The target was the transcriptional repressor NsrR from Gammaproteobacteria: MKLTTYTDFGLRALMYLASMPYGQRTSVGEIATHYDISRNHMVKVVAQLVGLGYIHAVRGKGGGIELGKPAAEINIGQVIRALESNLSGIDCNSPGCKLIKICKLQAALKVGMEAFLTAMEDFTLADLVSNRGEIIAILGIPAE

The starting design was a 63-residue minibinder: SPMSDKEFIEFLEELFEEAAEEVDFSDEDRKKFEDIAEKGNAKELFNYFMKLLDNNDDFDDDD

The site centered on the target helix running from Arg39 to Gly51, where Val43, Ala47 and Val50 offered a nonpolar surface to the binder's first and third helices. Around them lay the target's polar Asn40 and His41 and positively charged Arg39, Lys44 and Arg59. All structures and binding changes here were computed by a model, and none was measured.

## Design 1: Glu7

Glutamate 7, which lay against the target's Arg59 from the binder's first helix, was changed to isoleucine. The mutation was predicted to be harmful. The model could no longer place the binder reliably, perhaps because a negative charge suited the arginine's surroundings better than a branched hydrocarbon.

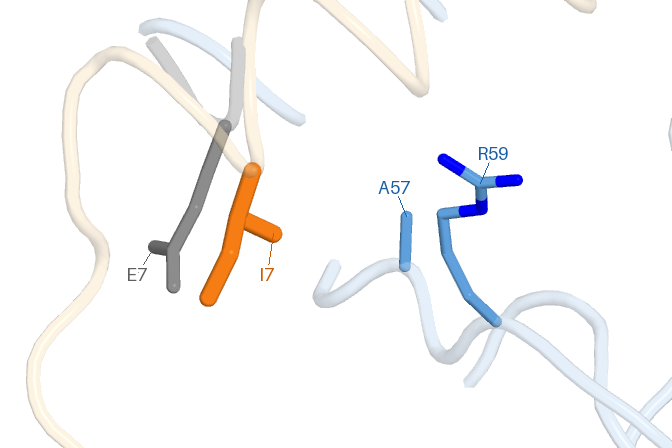
Glutamate 7 (gray) to isoleucine (orange), with the target's Ala57 and Arg59 (blue). Throughout, dashed lines are the polar contacts of just the one model drawn; the text follows the consensus of the predictions, so the two can differ.

## Design 2: Asp63

At the binder's tip, aspartate 63 had no lasting hold on the target and was mutated to glutamine. This was predicted to be harmless. Glutamine also stayed free, although the binder's Asp57 stopped packing against the target's His41. The starting design remained the best so far.

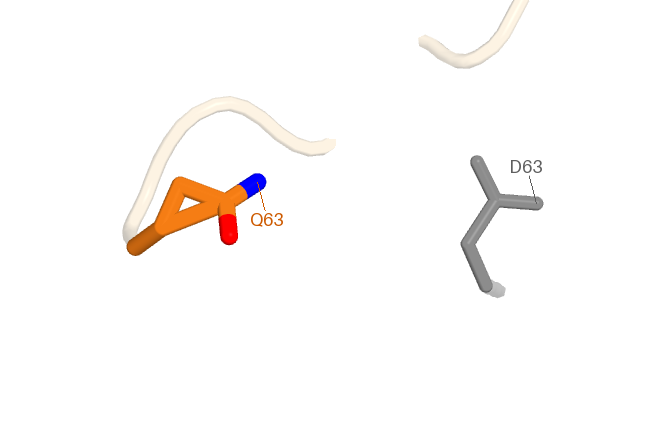
Aspartate 63 to glutamine, with the old binder overlaid on the new pose and no target residue nearby.

## Design 3: Glu13, Asp60 and Asp63

This design combined glutamate 13 to glutamine, aspartate 60 to glycine and aspartate 63 to glutamine, all at positions without steady target contacts. Expected binding was about the same. Gln63 only grazed the target's Thr5 and the others stayed clear, suggesting that these charges contributed little.

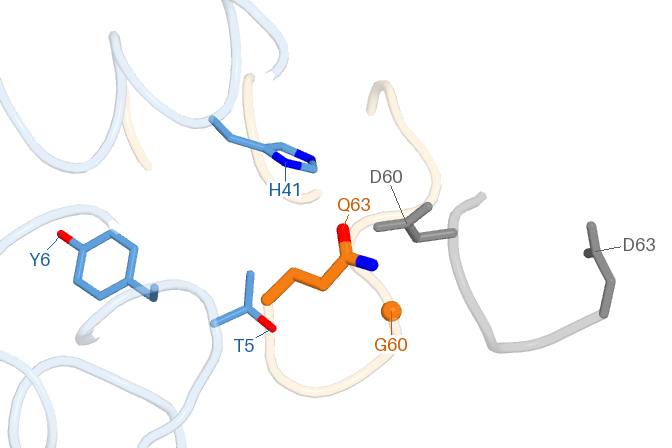
Aspartate 63 to glutamine and aspartate 60 to glycine by the target's Thr5, Tyr6 and His41, with the old binder overlaid on the new pose.

## Design 4: Lys51

Lysine 51, in the binder's third helix and out of regular contact with the target, became arginine. The swap was expected neither to help nor to hurt. Arginine kept the charge and likewise found no partner.

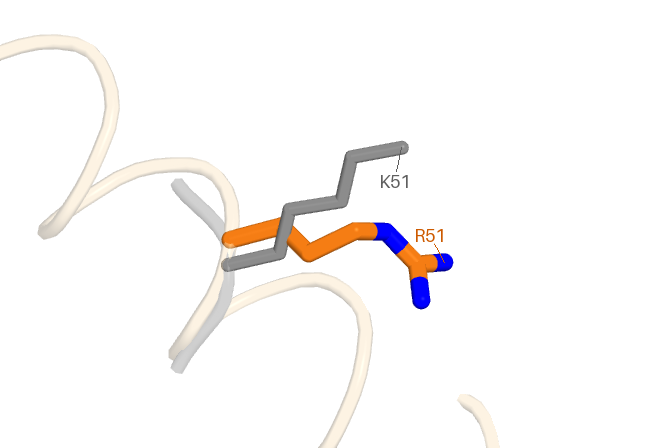
Lysine 51 to arginine, with no target residue close enough to draw.

## Design 5: Glu10

The binder's glutamate 10, which formed a salt bridge with the target's Arg59, was mutated to tyrosine. The change was predicted to be harmless but was not kept. Tyrosine packed against Arg59, as aromatic rings often do with arginine, possibly offsetting the lost bridge. Elsewhere, the binder's Glu14 stopped packing on Arg59, and its Asp57 let go of the target's His41.

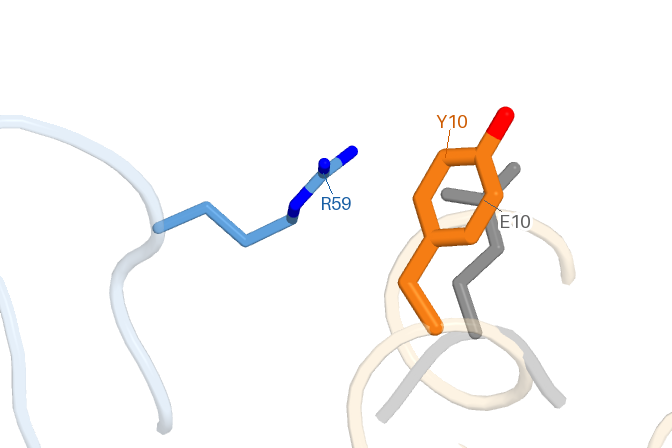
Glutamate 10 to tyrosine beside the target's Arg59.

## Design 6: Glu22, Asp57 and Asp60

Three binder mutations came together: glutamate 22 to aspartate, aspartate 57 to leucine and aspartate 60 to glycine. Glu22 had packed and formed a salt bridge with the target's Arg39, Asp57 had packed and hydrogen-bonded with its His41, and Asp60 had been free. The result was expected to be a stronger binder and became the best design so far.

Asp22 only brushed Arg39 and Asn40, Gly60 stayed free, and Leu57 spread across the target's Asn40, His41 and Lys44. New backbone hydrogen bonds joined the binder's Ala19, Asp58 and Phe59 to the target's Asn40, His41 and Thr5, respectively. A better-seated tail may explain the gain, though no single mutation could be credited.

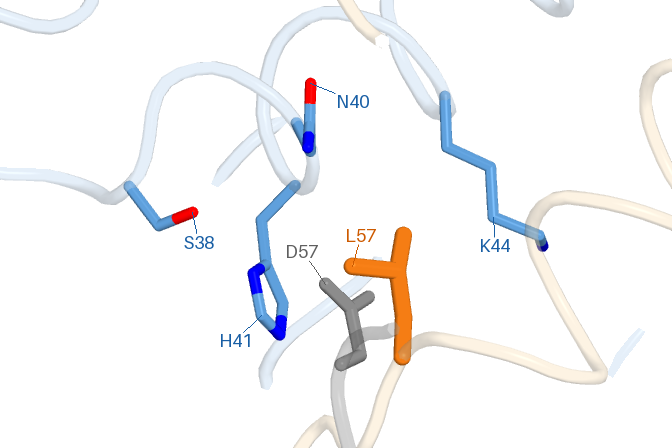
Aspartate 57 to leucine among the target's Ser38, Asn40, His41 and Lys44.

## Design 7: Leu12, Glu21 and Phe49

The binder took leucine 12 to proline, glutamate 21 to proline and phenylalanine 49 to serine. These residues had, respectively, skimmed the target's Ala47, formed a salt bridge with Arg39 and rested on Val43. The combination was predicted to be very harmful, and no dependable complex emerged. The prolines probably disrupted the first helix, while serine would have covered little of the valine.

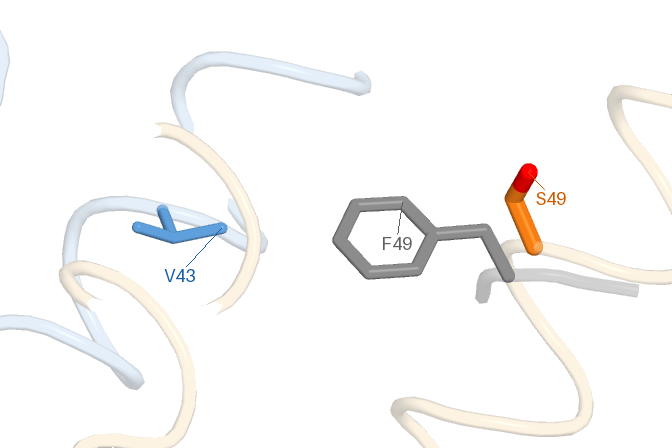
Phenylalanine 49 to serine near the target's Val43, with the variant overlaid on the earlier pose.

## Design 8: Leu15, Met50 and Asp58

Next came leucine 15 to tryptophan, methionine 50 to glutamate and aspartate 58 to histidine. Leu15 had covered the target's Val43 and Ala47, Met50 had lain along its Lys44, and Asp58 had made a backbone hydrogen bond with its His41. This design was expected to be a much weaker binder. Its placement was uncertain; tryptophan may have crowded the central patch, but the other mutations could share the blame.

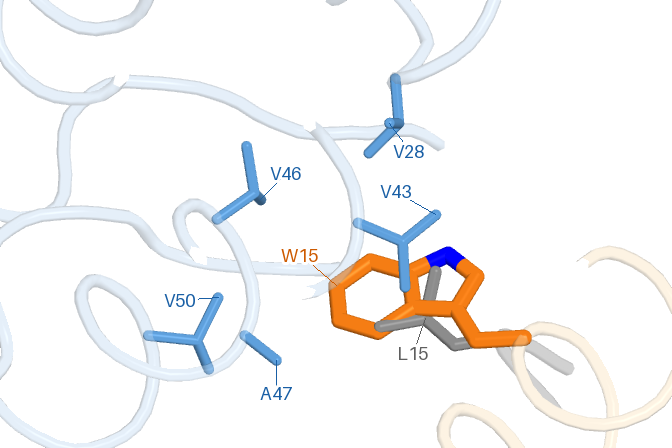
Leucine 15 to tryptophan by the target's Val43, Val46, Ala47 and Val50.

## Design 9: Glu14, Glu18 and Leu57

The mutations were glutamate 14 to tryptophan, glutamate 18 to aspartate and leucine 57 to asparagine. Glu14 had packed and paired its charge with the target's Arg59, Glu18 had leaned on its Arg39, and Leu57 had spanned its Asn40, His41 and Lys44. Together they were expected to hurt badly. No reliable arrangement was found, plausibly because a salt bridge and nonpolar packing were removed at once.

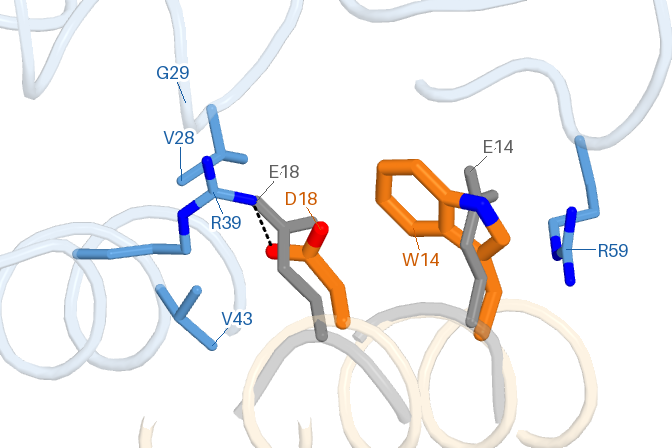
Glutamate 18 to aspartate and glutamate 14 to tryptophan, with the target's Arg39, Val43 and Arg59.

## Design 10: Asp61

In the binder's tail, aspartate 61 was changed to glutamate. It had packed against the target's Thr4 and Thr5, hydrogen-bonding to both the backbone and side chain of Thr5. The mutation was predicted to be harmful. Glutamate held no steady contact, and the backbone hydrogen bonds from the binder's Asp58 and Phe59 vanished too. Since the charge was unchanged, the extra carbon probably spoiled the geometry.

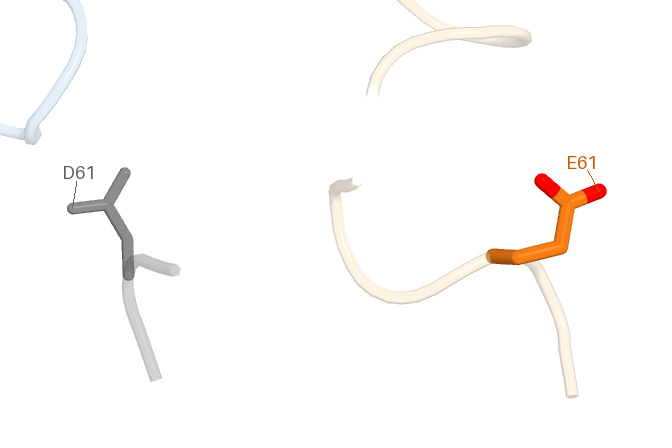
Aspartate 61 to glutamate, with the old binder overlaid on the new pose and no target residue nearby.

## Design 11: Ala19

The binder's alanine 19, linked to the target's Asn40 by a backbone hydrogen bond, became valine. Predicted to be helpful, this mutation gave a new best design so far. Valine packed against the target's Asn40 and Val43, apparently filling space that alanine had left open. The binder's Asp22 gained a hydrogen bond to Asn40, its Glu18 traded packing on Arg39 for a backbone hydrogen bond, and its Leu57 slipped off Lys44.

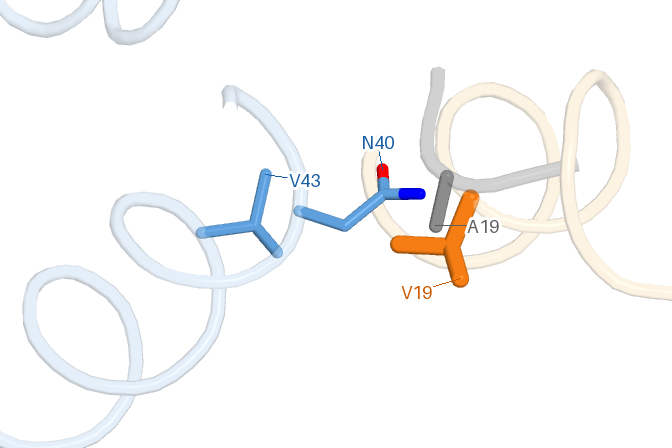
Alanine 19 to valine beside the target's Asn40 and Val43.

## Design 12: Glu14, Asp22 and Phe59

This design carried glutamate 14 to lysine, aspartate 22 to methionine and phenylalanine 59 to histidine. Glu14 and Asp22 had formed salt bridges with the target's Arg59 and Arg39, respectively, and Asp22 had also bonded to its Asn40. Phe59 had nestled among the target's Thr5, Tyr6, Phe9, His41 and Lys44. A far weaker binder was expected, and the model settled on no convincing complex. Charge reversal, a lost bridge and a more polar ring could each have contributed.

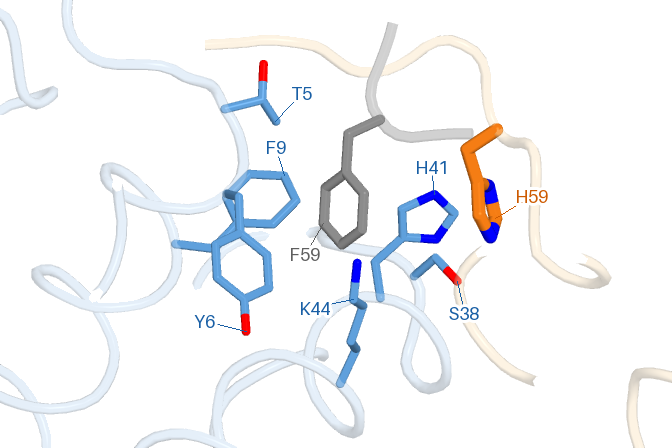
Phenylalanine 59 to histidine among the target's Thr5, Tyr6, Phe9, His41 and Lys44, with the variant overlaid on the earlier pose.

## Design 13: Glu18

The binder's glutamate 18, now making a backbone hydrogen bond with the target's Arg39, was mutated to methionine. This was expected to help, and it became the best design so far. Methionine kept the bond and added packing against Arg39. Its flexible, nonpolar chain likely suited the arginine's hydrocarbon stem, while the binder's Glu21 and Asp22 met the charge.

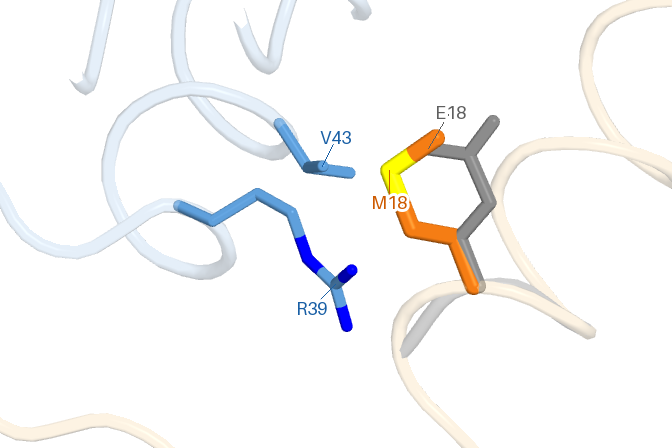
Glutamate 18 to methionine near the target's Arg39 and Val43.

## Design 14: Glu10, Glu21 and Asp61

Here the binder received glutamate 10 to arginine, glutamate 21 to arginine and aspartate 61 to leucine. The glutamates had formed salt bridges with the target's Arg59 and Arg39, respectively, and Asp61 had held its Thr4 and Thr5. The set was predicted to be severely harmful. Each new arginine sat near a target arginine, probably repelling it, and Leu61 found no stable contact. The binder's Phe49 also came off the target's Ala47, and its Phe59 off Thr5.

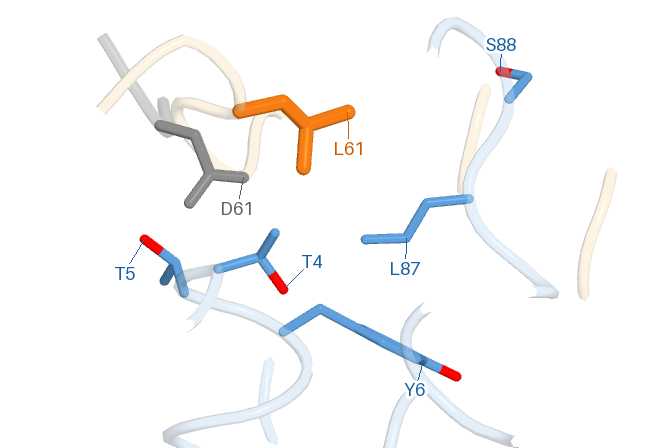
Aspartate 61 to leucine, with the target's Thr4, Thr5 and Tyr6.

## Design 15: Asp58

Aspartate 58, which tied the binder's tail to the target's His41 through a backbone hydrogen bond, was changed to glycine. That was expected to hurt. The bond survived, so the contacts did not explain the loss; glycine may have left the tail too flexible.

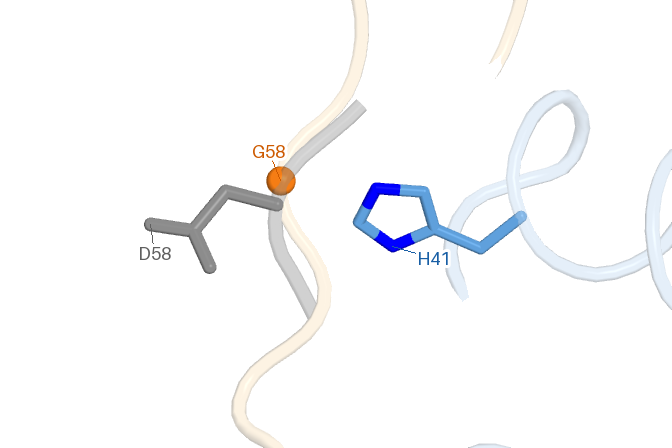
Aspartate 58 to glycine beside the target's His41.

## Design 16: Val19

The binder's valine 19, packed against the target's Asn40 and Val43, was mutated to tyrosine. The design was expected to be a much weaker binder. Tyrosine touched only Asn40, and the binder's Asp22 lost its hydrogen bond there. The binder's Met18 gained the target's Val28 and Val43, while its Phe46 shifted from Ala47 to Gly51. The ring was probably too large for a space that suited valine.

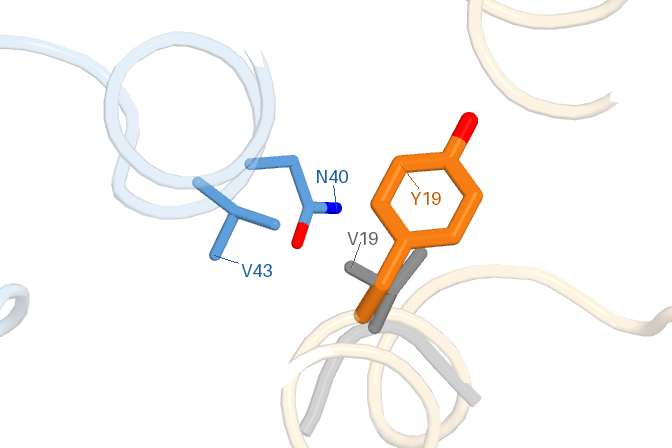
Valine 19 to tyrosine by the target's Asn40 and Val43.

## Design 17: Asp63

Aspartate 63 to glutamine was tried on the best design so far, where this position still had no lasting target contact. It was again predicted to be harmless and was not kept. Glutamine remained unengaged.

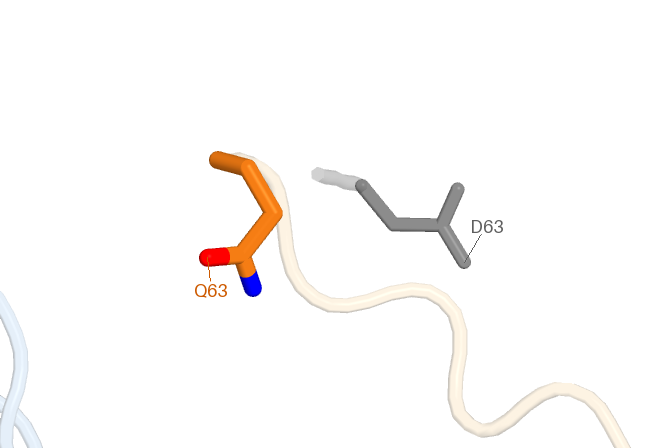
Aspartate 63 to glutamine, with the old binder overlaid on the new pose and no target residue in range.

## What the predictions favored

Design 13 was the best overall, with a confidently modelled interface and far stronger expected binding than the start. It carried glutamate 18 to methionine, alanine 19 to valine, glutamate 22 to aspartate, aspartate 57 to leucine and aspartate 60 to glycine: SPMSDKEFIEFLEELFEMVAEDVDFSDEDRKKFEDIAEKGNAKELFNYFMKLLDNNLDFGDDD

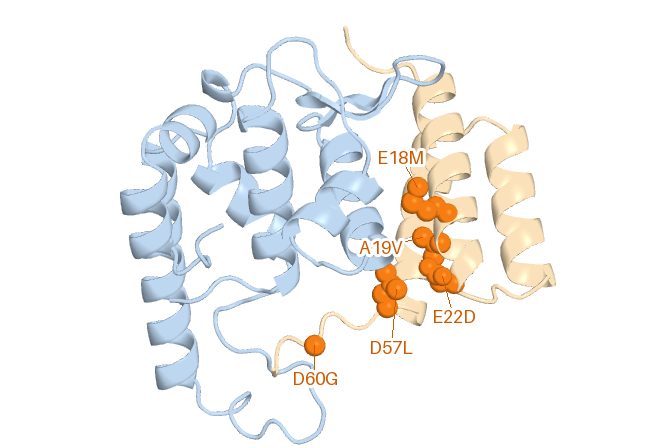
The final complex, with the target pale blue, the binder pale orange and the mutated side chains as orange spheres.

The predictions favored a nonpolar center, with the binder's Phe8, Phe11, Leu15, Phe46 and Phe49 covering the target's Val43, Ala47 and Val50. Beside them, binder position 19 did best with a compact valine and position 18 with methionine. Acidic residues at binder positions 10, 14, 21, 22 and 54 met the target's Arg59, Arg39 and Lys44, although tyrosine was tolerated at 10. In the binder's tail, Leu57 and Phe59 supplied packing around the target's His41, and the short Asp61 held its Thr5. Binder positions 51 and 63 mattered little.

The single mutations to avoid were isoleucine at 7, tyrosine at 19, glycine at 58 and glutamate at 61. Combined mutations also argued, less conclusively, against prolines in the first helix, tryptophan at 15 and positive charges facing the target's arginines.